# Fitting a minibinder to a bacterial glycosyltransferase, side chain by side chain

A positively charged arginine stands out at this site, with aspartates nearby and a leucine-rich surface a little further along. The target is a bacterial glycosyltransferase family 9 protein, and the binder is a 78-residue helical miniprotein. Every structure and effect here comes from a prediction, so real binding may differ.

Target sequence: MHRAEQWRALATAMGWDLPRFASESHGVRSGRRIVIHTGAGHPVRRWPIERYHALAARLRAEGWEPSLVDDTVSDLDTLVDVLSTADRFIGNDSGPGHLAALLDVPTFTIFGPQRPELFAPQHPDAAWIEGAPCEYKPCFDACRFAQPDCLLSLSVDSVWSRVQAWLARQPRT

Starting binder: FSEEFVRSLLEIFREYPGISMEDLDEFFRIYSLLAFAYRERVEELGLDPEGEREYRREFEEYLLEFAREFFERRRRRR

Computed backbone of the complex, before any changes:
């Protein structure tokens, strides 16, 4: 089938420059549980844990119920169970966010080195914040600097502001 | 994506219990590129609702085949 050939060619190509796309809304979750996944397969994509703790504290002050989960949850069935109960997901550019989107959980993604146009989770209510520009972006986890300033430039205040705006769009059902 | 697709994909994941977070990250990185290309093609083709359902079904079938091959290769490299 000609479409399968196009997709197969794409699967073998890495790092092409693509235009952005749009998503449509799938559904509504009205509860207040937020799963915050702090892990990622590569350290360069992990927003600092102390900042996730500060974000969680702000969420609790607003009446949300955040739970922090990390890579110690390595059993896929357990991860799926945790994500399935969430009303919202916040995390790094990593697999759990995409899995949350597959499970129809709205996602907020903190992006460092990668382009959200290509790698944002596929959910109509997905949102993100993008760190400072880098001339080597996308570096595909091979950061040439001592640490990923594109990600580390994202303060708790800036992330919180975007998360608040994203949460304010919660539909009533 | 259809509920049948999600269920099938999760069943494939269970067939490979040694999936690491790095493997999951890489799978979804490729998945995201394929999904982006798929959505561009849907927009470009201007399909009616029935055509969109058929095209999505074809894409979902391809993704399941890709998932099996991807994780099978990772298991063999371990």
């Amino acid at each position: 089938m000609h479409r399968a050939e196009q997709w197969r060619a794409l699967a073998t190509a890495m790092g092409w420059d693509l235009p952005r796309f749009a998503s449509e809304s799938h559904g509504v979750r009205s509860g207040r549980r937020i799963v915050i996944h702090t892990g990622a397969g590569h350290p360069v994509r992990r927003w600092p844990i102390e900042r996730y703790h500060a974000l969680a504290a702000r969420l609790r002050a607003e009446g949300w119920e955040p739970s922090l989960v990390d890579d110690t949850v390595s059993d896929l069935d357990t991860l799926v169970d945790v994500l399935s109960t969430a009303d919202r997901f916040i995390g790094n550019d990593s697999g759990p966010g995409h899995l949350a989107a597959l499970l129809d959980v709205p996602t907020f993604t903190i992006f460092g080195p990668q382009r959200p146009e290509l790698f944002a989770p596929q959910h109509p209510d997905a949102a993100w914040i993008e760190g400072a520009p880098c001339e080597y972006k996308p570096c595909f986890d091979a950061c040439r600097f001592a640490q990923p300033d594109c990600l580390l430039s994202l303060s708790v205040d800036s992330v919180w502001s975007r998360v608040q705006a994203w949460l304010a769009r919660q539909p009533r059902t | 994506f259809s509920e049948e697709f999600v269920r099938s994909l999760l069943e494939i994941f269970r067939e490979y219990p040694g999936i690491s977070m790095e493997d999951l990250d890489e799978f979804f990185r490729i998945y995201s590129l394929l999904a982006f290309a798929y959505r561009e093609r849907v927009e470009e083709l201007g399909l009616d609702p029935e055509g969109e359902r058929e095209y999505r079904r074809e894409f979902e079938e391809y993704l399941l085949e890709f998932a099996r091959e991807f994780f099978e290769r990772r298991r063999r490299r371990r």

Each design is built on the current lead, initially the starting binder, and compared with it.

## Design 1: R29D

Honestly, R29D looks like a big improvement in predicted binding, and it becomes the current lead. The binder's Arg29 forms a salt bridge with target Asp141 but sits close to the like-charged Arg45. Asp29 pairs with Arg45 instead, hydrogen bonds to target Gln114 and stays against Phe119.

The binder repositions, and its Asp25 trades the Arg45 salt bridge for a hydrogen bond to target Ser94. Turning repulsion into attraction probably outweighs the cost of having target Asp93 and Asp141 nearby.

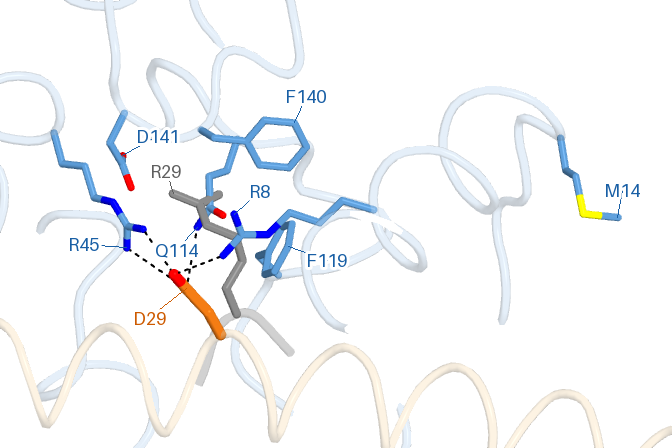
R29D near target Arg45, Gln114, Phe119 and Asp141, with the old side chain gray, the new one orange and target residues blue. Here and below, any dashes link polar atoms that lie close in one sampled model; a bond that most other predictions lack is treated as absent in the text.

## Design 2: F13K/E26D/F28L

When you put F13K/E26D/F28L into the binder, predicted affinity falls sharply, and no reliable bound structure emerges. In the lead, Phe13 covers target Leu76 and Leu99, Phe28 lies against Gly95, His98, Leu99 and Leu102, and Glu26 has no steady partner. Losing aromatic cover on those leucines is a plausible cause, though the replacements can't be separated.

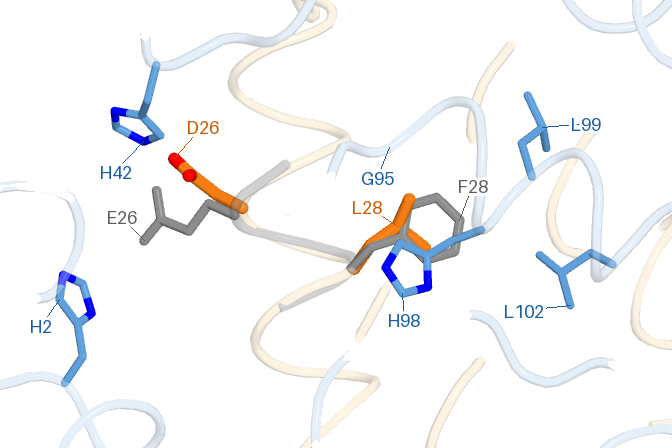
F28L and E26D laid onto the earlier pose, with target His42, Gly95, His98, Leu99 and Leu102.

## Design 3: R39W

Against the current lead, R39W is predicted to leave binding about unchanged. Arg39's hydrogen bond to target Gln122 gives way to contact with target Trp7, which the binder's Phe36 now also reaches. It may be an even trade, and Arg39 stays.

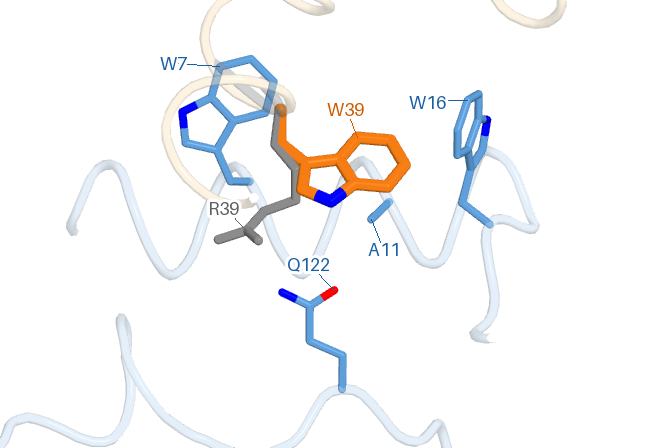
R39W near target Trp7 and Gln122, with the old binder laid onto the new pose.

## Design 4: F1W/R14N/F28I

With F1W/R14N/F28I, modelled binding deteriorates badly, leaving no trustworthy placement. The lead's Phe1 only grazes target Leu102, but Arg14 makes a salt bridge with Asp77 that neutral asparagine cannot. Branched isoleucine is also a poor copy of Phe28's flat ring. Any of these could contribute.

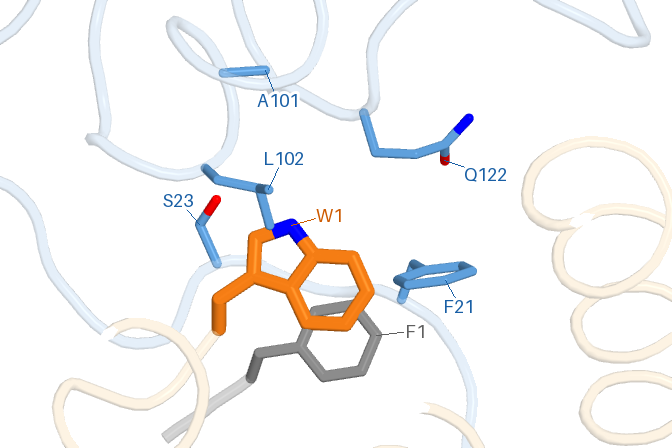
F1W with target Phe21, Leu102 and Gln122.

## Design 5: L24F/F28Y/E43D

If L24F/F28Y/E43D is tested, it should come out far behind the current lead. The binder's position 24 gives up target Leu76 and picks up Pro96 and Leu99, while Tyr28 loses Leu99. Position 43 stays out of contact. The enlarged side chains may compete for room, and tyrosine's hydroxyl may suit this greasy surface poorly.

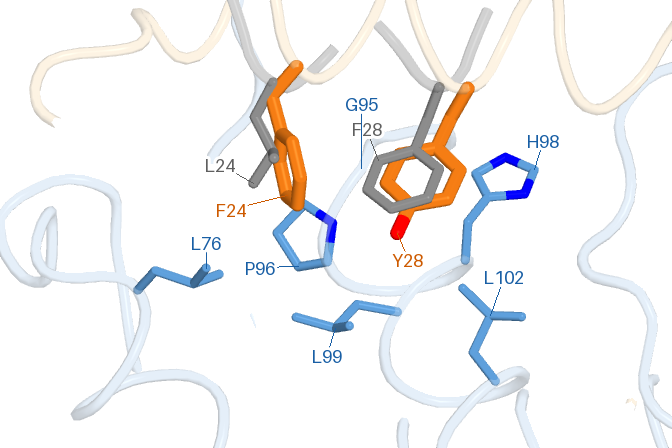
F28Y and L24F among target Leu76, Gly95, Pro96, His98, Leu99 and Leu102.

## Design 6: I30V

I30V looks like a wash in the prediction, so the lead stands. The binder settles a little differently, but neither side chain steadily touches the target, which probably explains why trimming a carbon matters so little.

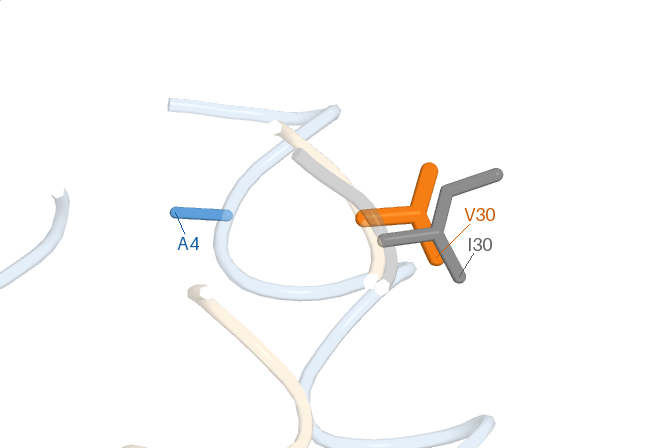
I30V with target Ala4.

## Design 7: F36I/A37M/R39M

Put in F36I/A37M/R39M and expected affinity holds, with no change of lead. Ile36 keeps Phe36's contact with target Leu118 and adds Leu18. Met39 swaps the Gln122 hydrogen bond for target Pro19 and Phe21, and position 37 has no steady contact. This end of the helix seems tolerant of different hydrophobic shapes.

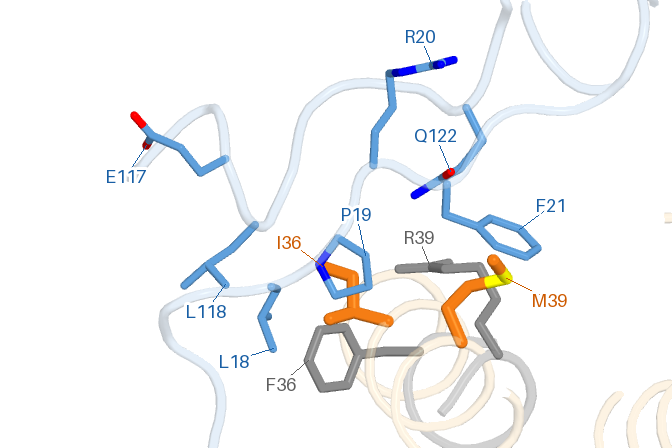
F36I and R39M near target Leu18, Pro19, Phe21, Leu118 and Gln122.

## Design 8: E22D/F28W/F36Y

Compared with the current lead, E22D/F28W/F36Y is predicted to be a much poorer binder. Asp22 still meets target Gly41, and Tyr36 still meets Leu118. Trp28, however, keeps Gly95 and His98 while losing Leu99 and Leu102. The larger ring may not seat properly, making it the main suspect.

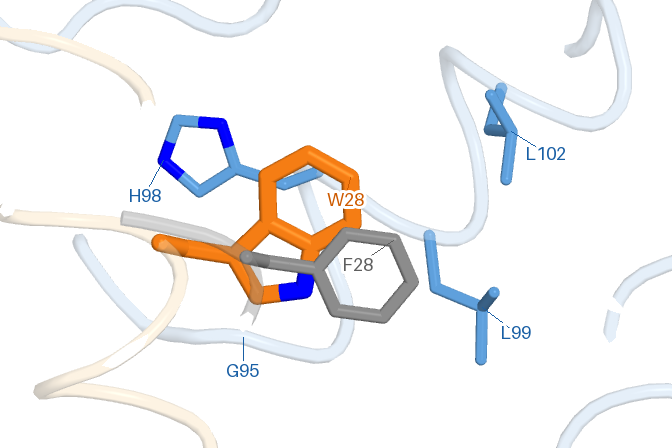
F28W with target Gly95, His98, Leu99 and Leu102.

## Design 9: M21A/Y31F/L33F

For M21A/Y31F/L33F, computed binding deteriorates relative to the lead. Met21 reaches across target Ala40, Gly41, Asp71 and Pro96, whereas little Ala21 just brushes Gly41 and Asp71. Phe33 loses Leu33's hold on target Leu118 and Phe119, Phe31 drops Tyr31's faint contacts, and the binder's Asp25 lets go of Ser94. The loss probably reflects thinner packing in several places.

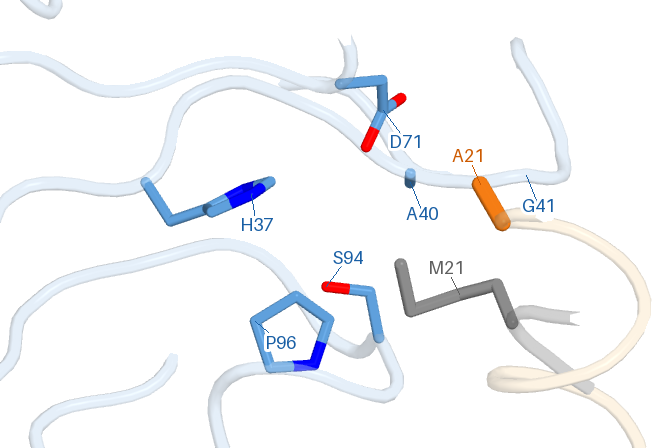
M21A beside target Ala40, Gly41, Asp71 and Pro96.

## Design 10: Y38L

Y38L should come out level with the current lead, going by the prediction, and it is not kept. The binder moves somewhat, but neither tyrosine nor leucine here has a steady target partner to gain or lose.

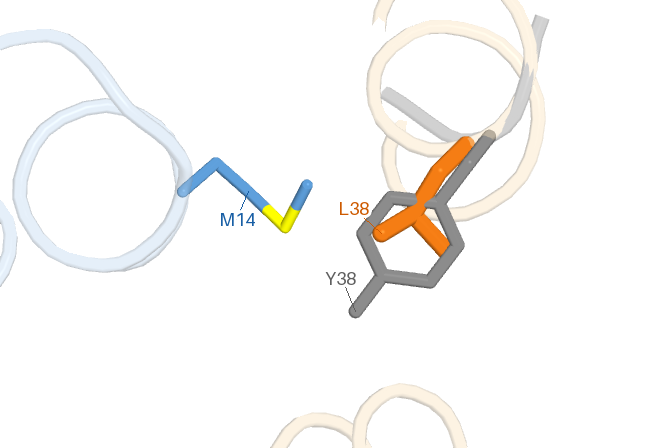
Y38L with target Met14, the old binder laid onto the new pose.

## Design 11: F28Q

Honestly, F28Q looks like a big step backward, with no dependable complex predicted. This time the Phe28 replacement comes alone. Glutamine's polar amide is presumably a poor substitute for a ring lying over target Gly95, His98, Leu99 and Leu102.

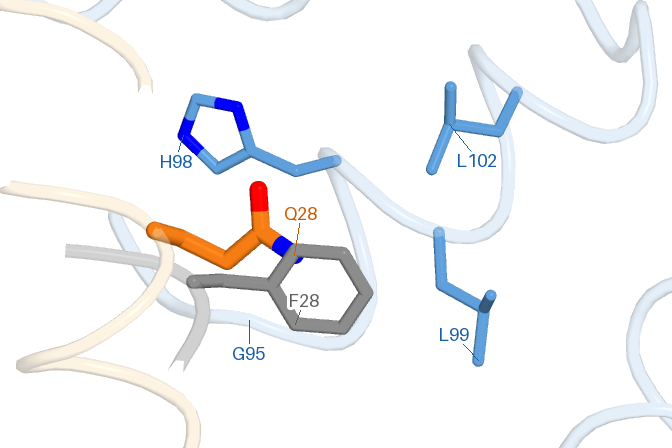
F28Q with target Gly95, His98, Leu99 and Leu102.

## Design 12: E3R/A35Y/F36I

When you add E3R/A35Y/F36I, predicted affinity rises, and this becomes the current lead. Ala35 has no steady contact in the previous lead, but Tyr35 reaches target Gln122, while the binder's Arg39 loses its hydrogen bond there. Ile36 stays on target Leu118, and position 3 remains off the interface. Tyrosine's added surface is an appealing explanation, but nothing isolates it.

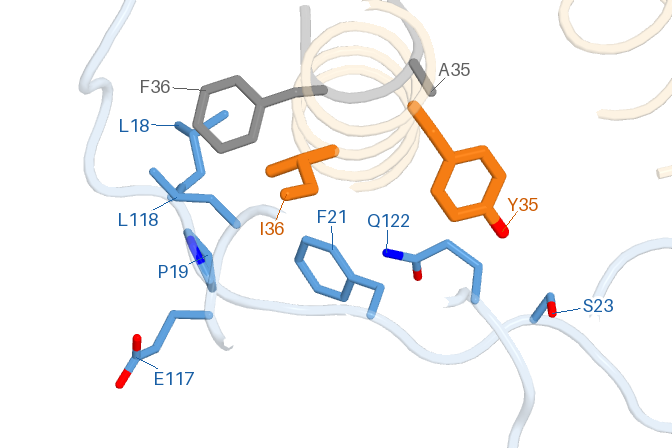
F36I and A35Y near target Leu18, Phe21, Leu118 and Gln122.

## Design 13: S32I/L33Y/L34M

Against the new lead, S32I/L33Y/L34M is predicted to leave a far weaker binder. Ile32 adds target His98 and Gln122 to Ser32's Phe119 contact. Tyr33 adds target Trp7 to Leu118 and Phe119, while position 34 loses Trp7. The binder's Asp25 also loses its bond to Ser94. Extra bulk may push the helix out of its best fit, so more contact needn't mean a better design.

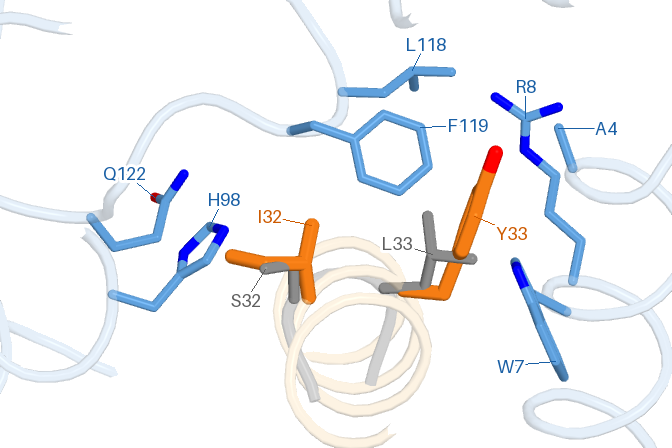
L33Y and S32I with target Trp7, His98, Leu118, Phe119 and Gln122.

## Design 14: L9M/D25N/R41L

With L9M/D25N/R41L, modelled binding drops steeply, and the binder can't be placed with any certainty. The lead's Leu9 hardly reaches target Leu102, and its Arg41 has no steady contact. Asp25, though, hydrogen bonds to target Ser94 and the backbone of Gly41 and Gly95. Asparagine removes the charge and turns an acceptor into a donor, so it is the likeliest culprit, though untested alone.

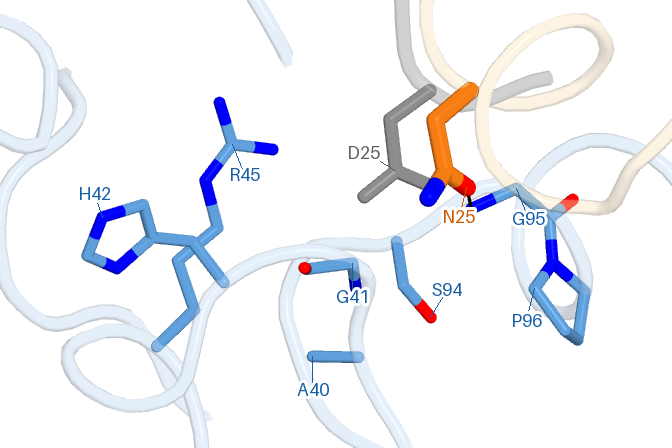
D25N among target Gly41, His42, Arg45, Ser94 and Gly95.

## Design 15: E22R/E26D/R56F

If tested, E22R/E26D/R56F is expected to come out ahead, and it takes over as the current lead. Glu22 merely rests against target Gly41 and His42, while Arg22 hydrogen bonds to His42 and the Gly41 backbone. Asp26 bonds to His42 where Glu26 has no steady partner, and the binder's Asp25 gains the His42 backbone. Position 56 stays off the interface. The richer network around this target loop probably helps, but the credit belongs to the set.

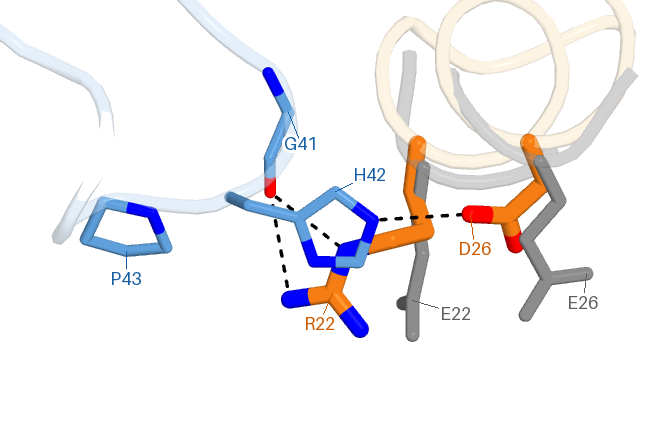
E22R and E26D by target Gly41, His42 and Pro43, with the old binder laid onto the new pose.

## Design 16: L10I

L10I looks like a wash for predicted binding, and Leu10 stays. Both side chains contact target Val80, so this spot apparently accepts either branching pattern.

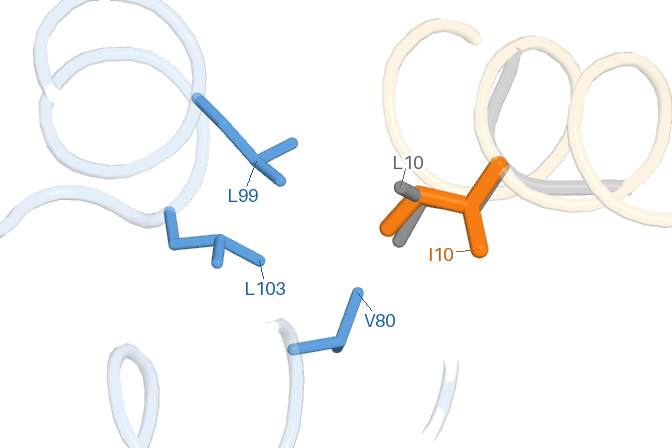
L10I near target Val80, Leu99 and Leu103, with the old binder laid onto the new pose.

## Design 17: F28L

When you put F28L in by itself, predicted affinity falls a long way. Leu28 keeps target Gly95, His98 and Leu99 but misses Leu102, and the repositioned binder loses the bond from its Asp25 to Ser94. Hydrophobicity alone seems insufficient, and phenylalanine's reach and flat shape probably matter too.

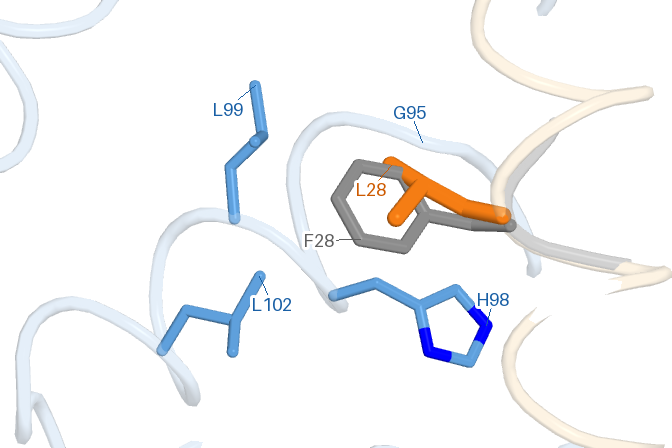
F28L with target Gly95, His98, Leu99 and Leu102, the old binder laid onto the new pose.

## Design 18: R3D/V6M/R14K

Against the current lead, R3D/V6M/R14K is predicted to give a poorer binder. Lys14 preserves the salt bridge to target Asp77, position 6 moves from target Leu102 to Leu103, and position 3 still has no steady contact. These contacts don't clearly explain the drop.

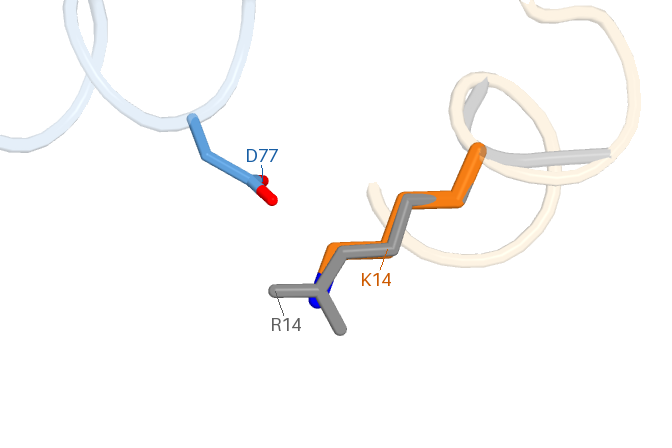
R14K with target Asp77, the old binder laid onto the new pose.

## What this target wants

Design 15 is the best overall, carrying E3R/E22R/E26D/R29D/A35Y/F36I/R56F. It has a confidently modelled interface and is predicted to bind far better than the starting binder.

Final binder: FSREFVRSLLEIFREYPGISMRDLDDFFDIYSLLYIAYRERVEELGLDPEGEREYFREFEEYLLEFAREFFERRRRRR

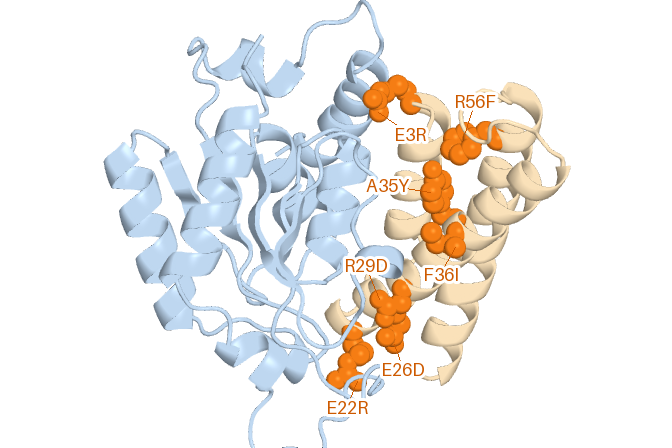
The whole final complex, with the target pale blue, the binder pale orange and side chains that differ from the start as orange spheres.

The predictions favor a second helix with phenylalanine at binder position 28, over target Gly95, His98, Leu99 and Leu102, and aspartate at 29, facing Arg45. They also favor keeping Asp25 against target Gly41, Ser94 and Gly95, with Arg22 and Asp26 bonding to His42, although that evidence comes from combined replacements.

Around this core, the favored binder keeps Met21 by target Pro96, compact Ser32 and Leu33 by Phe119, and Tyr35 on Gln122. Its first helix supplies Phe13 for target Leu76 and Leu99, and Arg14 for Asp77. Binder positions 10, 30, 36, 38 and 39 appear more forgiving.

Going by these predictions, avoid arginine opposite target Arg45 and be wary of neutralizing the binder's Asp25, shrinking Met21 or adding bulk at 32 and 33. Above all, keep Phe28: every design that replaces it, whether with something smaller, larger or more polar, is predicted to bind far worse.